A nanobody against the ribonuclease P protein component

A surface that mixes charge with grease poses an awkward chemical problem. This site, on the ribonuclease P protein component from Pseudomonadota, sets arginine and lysine side chains among hydrophobic and neutral polar ones, and a binder must repay the cost of stripping water from any polar group it buries. Every structure and binding outcome here is computed, and none has been measured.

The target sequence is: MLKVLILKKRKDFVRVAQGLKVAAPGLILQAAQSLSSPHREIPEDGCFLGYTVTKKVGKAHIRNRSKRRLRAAAREVFPDNARAKTDYVLIGRYNTADIEFKKLVSEMKKALCKINKMMSEPQDKTDAKKADDIAD

The starting nanobody is: QVKLQQSGGGLVQPGGSLRLSCAASESITIDNLYGWYRQAPGNQRELVATIDEDGDAEYADSVKGRFTISRDNAKNTVYLQMNNLEPGDTAVYYCNLALSPDIFDITSYWGQGTQVTVSS

Structure prediction before any mutation:
């Protein structure tokens, strides 16, 4: 089983947000390669997981419920399905707090399997030549 | 629009050193993250190192201990010092600047790319 460590630093959330993304009805999953620093070693048998919910989803109690449900589902899904040396972010959506828990778990597992496959496949070479600049 | 102008790079023997530079066209006063990426032919673009506005750096396992990212905010420039280069470091290196006033609102800029070739 893979160790699932906590992703805490704002810069890591920013970095992961520039990586791969899979959207599901009850969550959004992002992933990127783990990095190390003097404060963080990358374990051979571990990954990092962070949770966030935009303020657009609702008031604090709704956002907190969404995070708790994502953590609970992740405890069931990530240890057996996550990829080592990978940073993940789970993003709560408007329905994360209320979706049936078994469905949330199923959607999370599907998203995780999909994003891991995307991390292992070659990228389109034309993307490497294009400016990926959304700020125009 | 921020423009990133890269310089440095070139051909070097294994064990050699190079320093890459990336100059931004203007001062960056909002939350930001610089990064260096690299891409060898036939491979996915790979993140090499990042440095935030506080100077906190992170590295990929493949380069830690050999590469050092740094920034000079007065010159709007980020650097990548590459030591003990190996043939596997051969790639086009791209600098990236992510402007992130909100983690849900990120604008990303890319440099033009700089070839690094390590050949015996």
């Amino acid at each position: 089983m893979l160790k699932v460590l906590i992703l805490k630093k704002r810069k890591d959330f920013v970095r992961v947000a520039q990586g791969l993304k899979v959207a599901a009805p009850g969550l959004i999953l992002q992933a990127a390669q783990s990095l190390s620093s003097p404060h963080r070693e990358i374990p051979e048998d571990g990954c990092f997981l962070g949770y966030t919910v935009t303020k657009k989803v609702g008031k604090a109690h709704i956002r907190n419920r969404s995070k708790r449900r994502l953590r609970a589902a992740a405890r069931e899904v990530f240890p057996d399905n996550a990829r080592a040396k990978t940073d993940y972010v789970l993003i709560g959506r408007y329905n994360t707090a209320d979706i049936e828990f078994k469905k949330l778990v199923s959607e999370m597992k599907k998203a995780l399997c999909k994003i891991n496959k995307m991390m292992s496949e070659p990228q389109d070479k034309t993307d490497a030549k294009k400016a990926d600049d959304i700020a125009d | 629009q921020v423009k990133l102008q890269q310089s440095g790079g070139g051909l070097v023997q294994p064990g050699g050193s190079l320093r890459l530079s990336c100059a931004a066209s203007e001062s960056i006063t909002i939350d930001n993250l610089y990064g260096w990426y690299r891409q060898a032919p036939g491979n996915q673009r790979e993140l090499v190192a990042t440095i935030d506005e506080d100077g906190d750096a992170e590295y990929a396992d493949s380069v830690k201990g050999r590469f050092t990212i740094s920034r000079d905010n007065a010159k709007n420039t980020v650097y990548l010092q590459m030591n003990n280069l190996e043939p596997g470091d051969t790639a086009v290196y791209y600098c990236n600047l992510a402007l992130s006033p909100d983690i849900f609102d990120i604008t990303s800029y890319w440099g033009q790319g700089t070839q690094v070739t390590v050949s015996s």

Numbering runs sequentially along each chain, without an antibody scheme. Initially, the nanobody's CDR1 and CDR3 loops meet a target helix bearing Arg10, Val14 and Gln18, and CDR3 extends to target Thr52. CDR2 lies against target Lys11, Arg15, Leu35 and Ser36. Each candidate makes replacements in the working design, the best binder so far, and is compared with it.

1. Ala57Pro, in CDR2, yields a binder predicted to grip the target far less firmly. Both alanine and proline only graze target Lys11 and the loop from Ser36 to Pro38, and binder Arg45 gains a contact with target Ile134. These contacts do not explain the loss, though proline may restrict the backbone in a way CDR2 tolerates poorly.

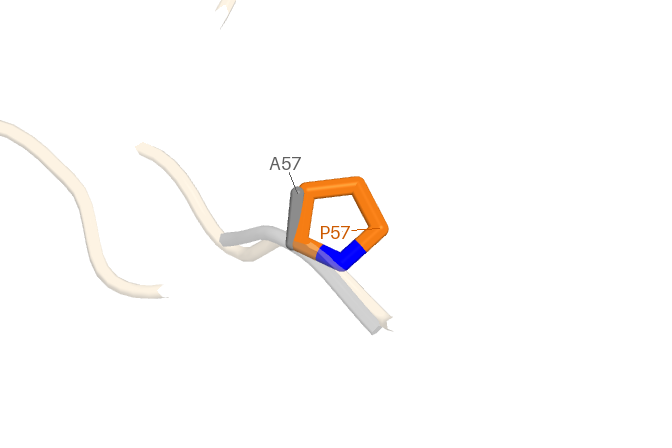
Ala57Pro, with no target residue near enough to draw; close-ups show the old side chain in gray, the new in orange and target residues in blue. In every panel, a dashed line is a polar contact in that particular model; the text follows the consensus of the predictions, so the two can differ.

2. Were the binder to take on Ile103Thr and Thr107Asn, both in CDR3, the predicted result would be a large loss of binding. Binder Ile103 rests against target Arg10, Phe13 and Thr52, whereas Thr107 has no consistent partner. The candidate cannot be placed reliably on the target. Losing a hydrophobic side chain beside target Phe13 is a plausible cause, but neither replacement is tested alone.

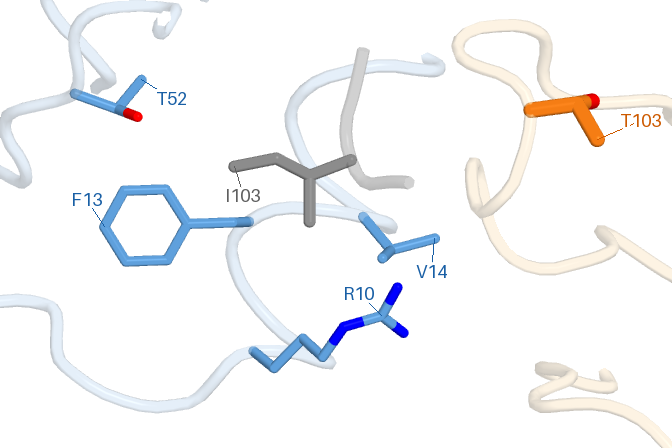
Ile103Thr, overlaid on the earlier pose, with target Arg10, Phe13, Val14 and Thr52.

3. If we introduce Phe104His in CDR3, the model shows tighter binding. Phenylalanine lies against target Thr52, Val53, Thr54 and Ile91. Histidine keeps only the threonines but adds a hydrogen bond to Thr52, while binder Ala98 comes to touch target Gln18. A polar ring probably suits this hydroxyl-bearing patch better than a purely hydrophobic one. His104 enters the working design.

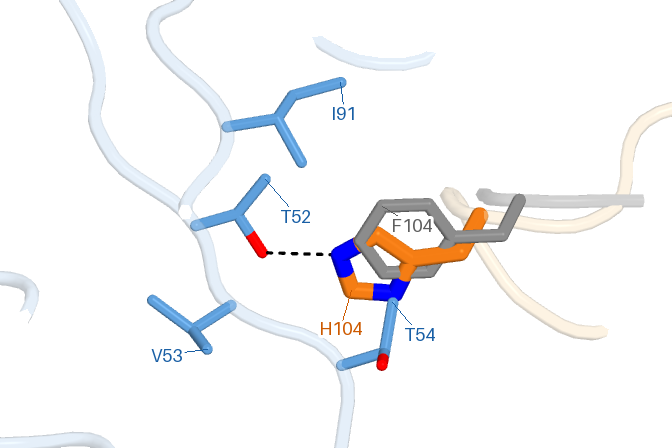
Phe104His with target Thr52, Val53, Thr54 and Ile91.

4. Introduced into the working design, Glu58His in CDR2 produces a large predicted loss in binding. The glutamate contacts target Lys11, Leu35 and Ser36 and forms a salt bridge with Arg15, although it also sits near the like charge of target Asp12. With histidine, no dependable pose emerges. A rigid ring may fit badly where a flexible chain can adapt.

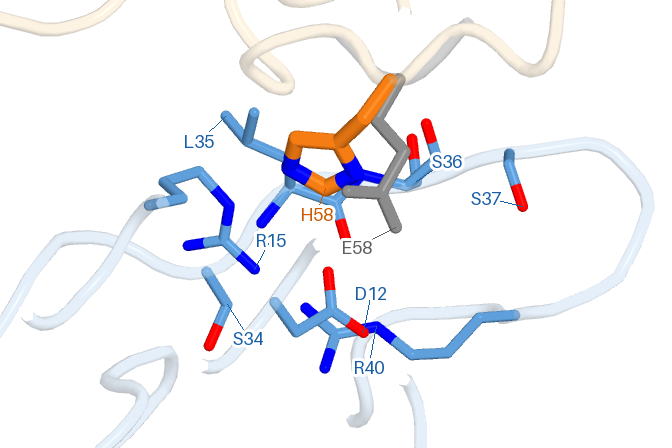
Glu58His, overlaid on the earlier pose, with target residues including Asp12, Arg15, Leu35 and Ser36.

5. Setting Glu58Asp and Ala98Tyr against the working design, the predicted advantage goes heavily to the working design. Again the model settles on no convincing complex. Aspartate keeps the negative charge on a shorter tether, while tyrosine adds bulk to CDR3 where alanine already touches target Gln18. Either could be responsible.

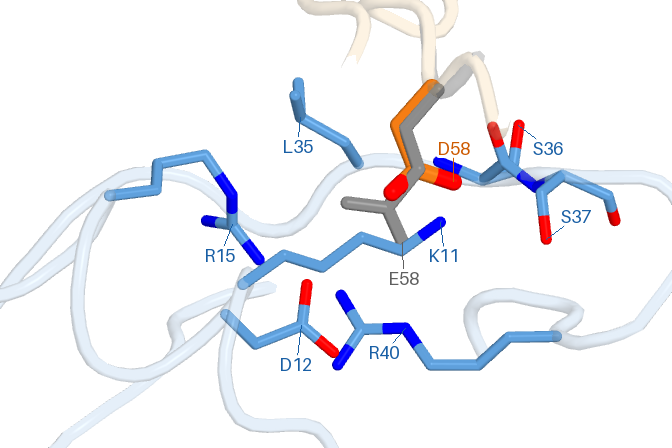
Glu58Asp, overlaid on the earlier pose, with target residues including Lys11, Asp12, Arg15 and Leu35.

6. Thr50Asp, in CDR2, gives a binder expected to hold the target much less firmly. Threonine touches target Leu35, and aspartate trades that contact for a salt bridge with target Arg15. Binder Asp61 gains a hydrogen bond to target Ser36, but binder Glu58 and Ala98 lose contact with target Ser36 and Gln18, respectively. The new ion pair may not repay the cost of burying a carboxylate close to binder Glu58.

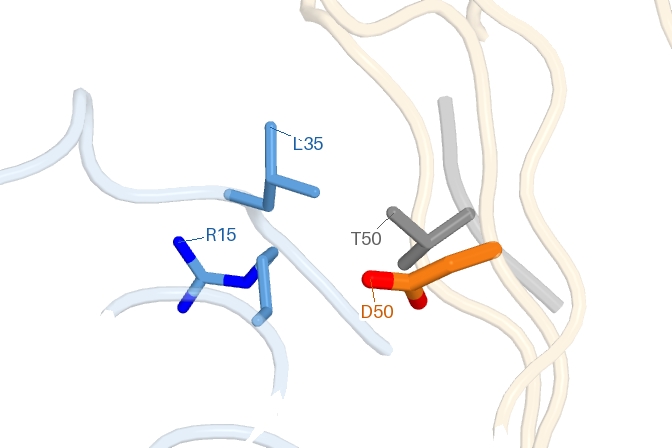
Thr50Asp with target Arg15 and Leu35.

7. Were the binder to adopt Ser100Gln in CDR3, the model forecasts a steep loss of binding. Serine nestles against target Val14 and hydrogen-bonds to target Arg10 through both backbone and side chain. The glutamine candidate has no reliable pose, perhaps because the longer side chain finds too little room against the helix.

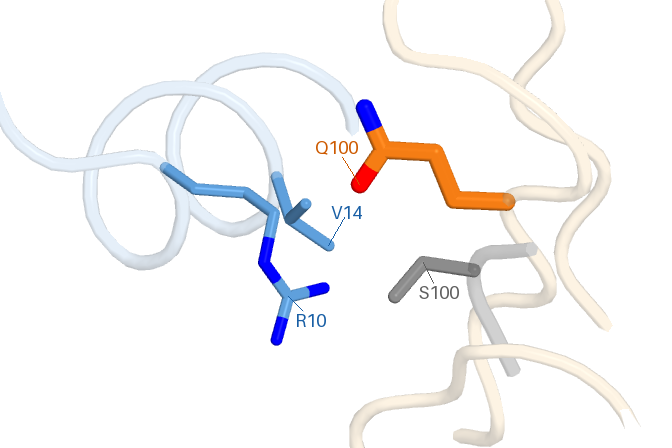
Ser100Gln with target Arg10 and Val14.

8. If we introduce Ser100Val, we see much looser binding in the prediction. Valine keeps the backbone bond to target Arg10 and the contact with Val14, but lacks serine's hydroxyl. Other contacts shift: binder Asp31 stops resting on target Arg10, binder Thr50 leaves target Leu35, and binder Asp56 pairs with target Lys11. The branched side chain may be nudging the whole binder out of position.

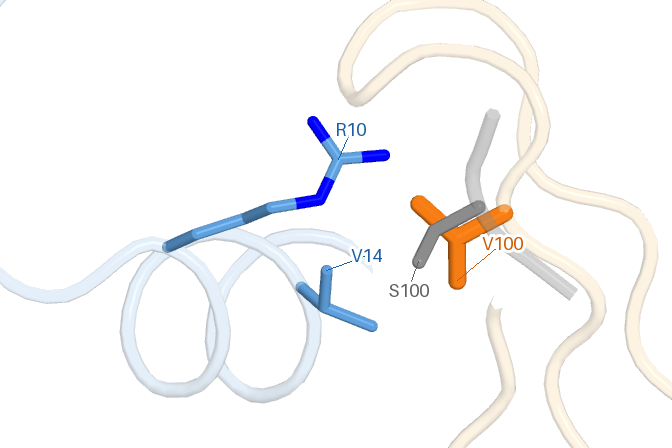
Ser100Val with target Arg10 and Val14.

9. Placed in the working design, Glu58Ser produces a predicted gain in binding. Serine gives up the salt bridge with target Arg15, stays against Leu35 and hydrogen-bonds to Lys11. Binder Asp56 also gains a backbone hydrogen bond to target Lys11, while binder Thr50 loses touch with target Leu35. Less bulk and relief from repulsion by target Asp12 probably outweigh the lost ion pair. Ser58 is carried forward with His104.

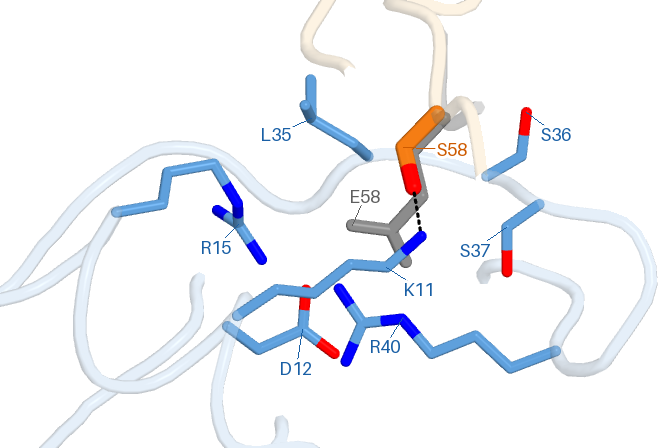
Glu58Ser with target residues including Lys11, Asp12, Arg15 and Leu35.

10. When Tyr59Asn in CDR2 and Pro101Ala in CDR3 face the working design, predicted binding favors the working design. Binder positions 59 and 101 keep their backbone hydrogen bonds to target Ser36 and Arg10, respectively, and binder Asp56 gains packing against target Lys11. The contacts thus leave the decline unexplained. Either original side chain might help hold its loop in shape.

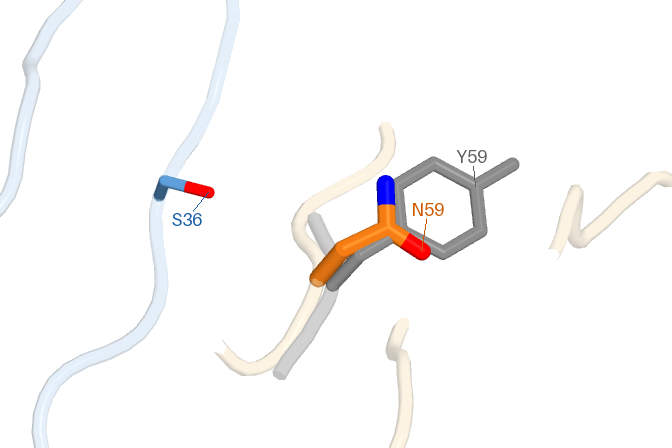
Tyr59Asn with target Ser36.

11. Ser58Tyr yields a binder whose modelled grip is far weaker. Serine fits between target Lys11 and Leu35, but with tyrosine the binding pose becomes uncertain. Together with the histidine result, this suggests that the position has little room for a ring.

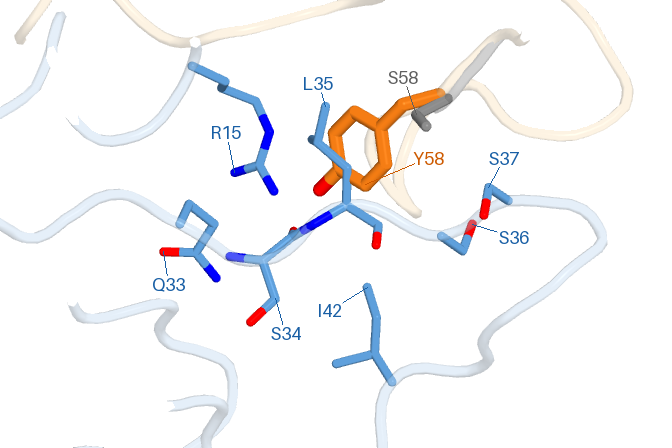
Ser58Tyr, overlaid on the earlier pose, with target residues including Arg15, Gln33, Leu35 and Ser36.

12. Should the binder take on Asn96Tyr, at the base of CDR3, a large loss of binding is predicted. Asparagine hydrogen-bonds to target Gln18, whereas tyrosine merely leans against it. New packing of binder Thr50 on target Arg15 and binder Asp56 on target Lys11 does not compensate. Pairing one amide with another seems to suit this spot better than added bulk.

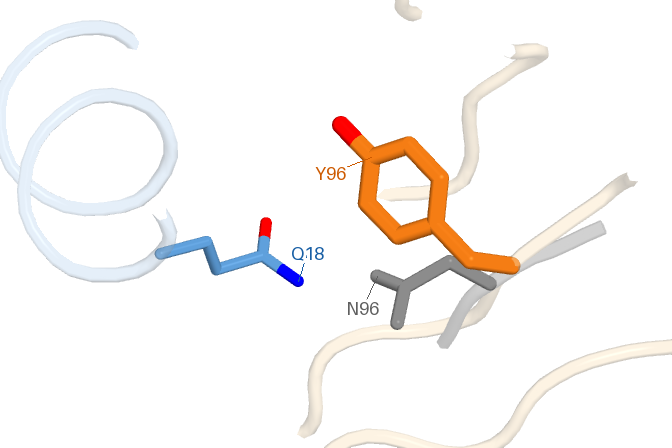
Asn96Tyr with target Gln18.

13. If we introduce Asn96Thr, the computed result is looser binding. Threonine scarcely reaches target Gln18, so the hydrogen bond is again missing, while binder Thr50 again meets target Arg15. Since a small and a large side chain both fall short, asparagine's reach and polarity probably matter, with tyrosine perhaps paying extra for its size.

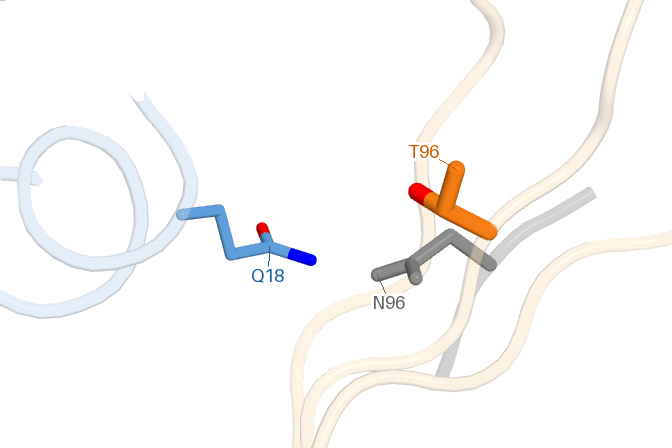
Asn96Thr with target Gln18.

14. Introduced together, Asp31Pro in CDR1 and Ser100Ala in CDR3 produce a predicted gain in binding. Proline only brushes target Arg10, abandoning aspartate's salt bridge. Alanine loses serine's side-chain bond to the same arginine but keeps the backbone bond and the contact with target Val14. Binder Asp56 gains packing on target Lys11. Proline may stiffen CDR1, or alanine may sit more comfortably against the helix, but the credit cannot be divided. Both join the working design.

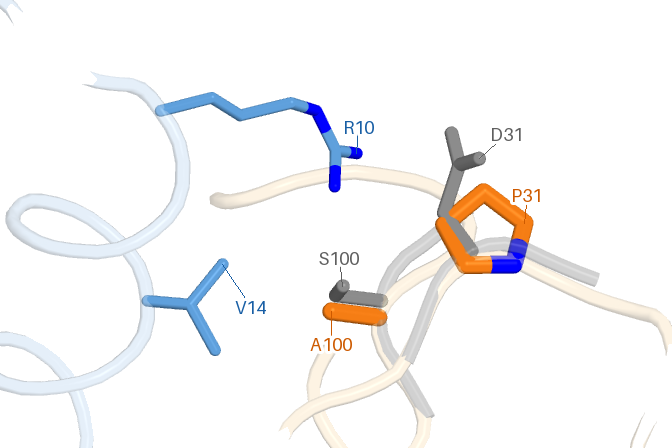
Asp31Pro and Ser100Ala with target Arg10 and Val14.

15. Ser58Ala against the working design is roughly a tie in predicted binding. Alanine loses the hydrogen bond to target Lys11 but still touches Leu35, as binder Thr50 now does again. Being small and uncharged therefore seems to matter more here than having a hydroxyl. The working design keeps Ser58.

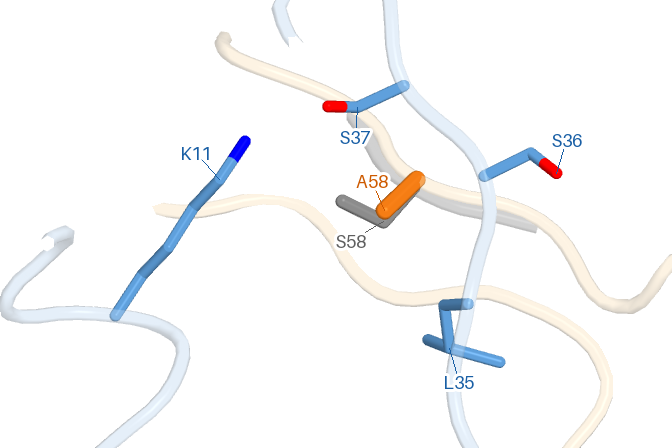
Ser58Ala with target Lys11, Leu35, Ser36 and Ser37.

16. Ala100Asn gives a binder predicted to grip the target less firmly. Asparagine preserves alanine's contacts and restores a side-chain hydrogen bond to target Arg10, and binder Ile103 gains contact with target Val14. The extra contacts do not account for the decline. With glutamine and valine also faring poorly, size is the likeliest limit here, and Ala100 stays.

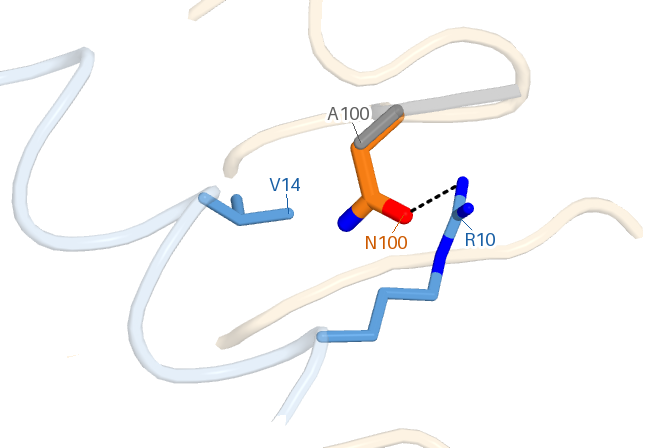
Ala100Asn with target Arg10 and Val14.

The best design overall is candidate 14, carrying Asp31Pro, Glu58Ser, Ser100Ala and Phe104His. It is predicted to bind far better than the starting nanobody, with a confidently modelled interface.

Its sequence is: QVKLQQSGGGLVQPGGSLRLSCAASESITIPNLYGWYRQAPGNQRELVATIDEDGDASYADSVKGRFTISRDNAKNTVYLQMNNLEPGDTAVYYCNLALAPDIHDITSYWGQGTQVTVSS

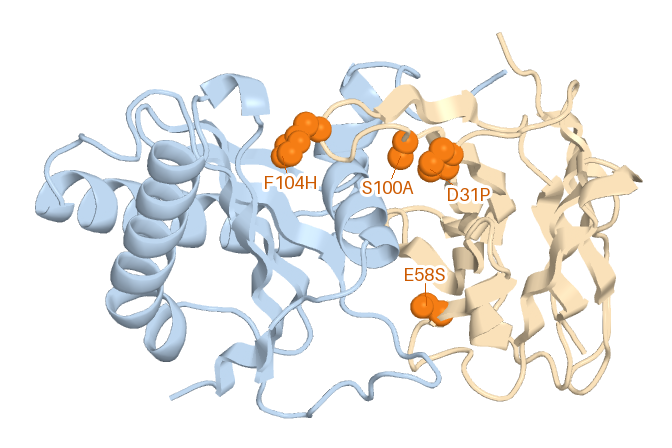
The final complex, with the target in pale blue, the binder in pale orange and side chains that differ from the start as orange spheres.

What does this target want? Along its helix, the predictions favor a close-fitting CDR3: a very small residue at binder position 100, with backbone hydrogen bonds from positions 100 and 101 to target Arg10. Binder Leu33, Ile103 and Ile106 provide hydrophobic packing around target Phe13 and Val14, though none is tested alone. Binder position 104 does better with histidine, which can hydrogen-bond to target Thr52, than with phenylalanine. Near target Gln18, binder Ser108 supplies a hydrogen bond, and asparagine is preferred at position 96, although its own bond is not evident in the final model.

In CDR2, the predictions favor serine or alanine at position 58, beside target Lys11 and Leu35, with binder Tyr59 meeting target Ser36 backbone to backbone. Framework residues complete the interface, including binder Leu47 against target Arg15 and Leu35, and binder Lys64 paired with target Glu41. The models disfavor rings at binder positions 58 and 96, anything larger than serine at 100, proline at 57 and aspartate at 50. Despite the site's positive charges, they favor a snug fit with well-placed hydrogen bonds over accumulating salt bridges.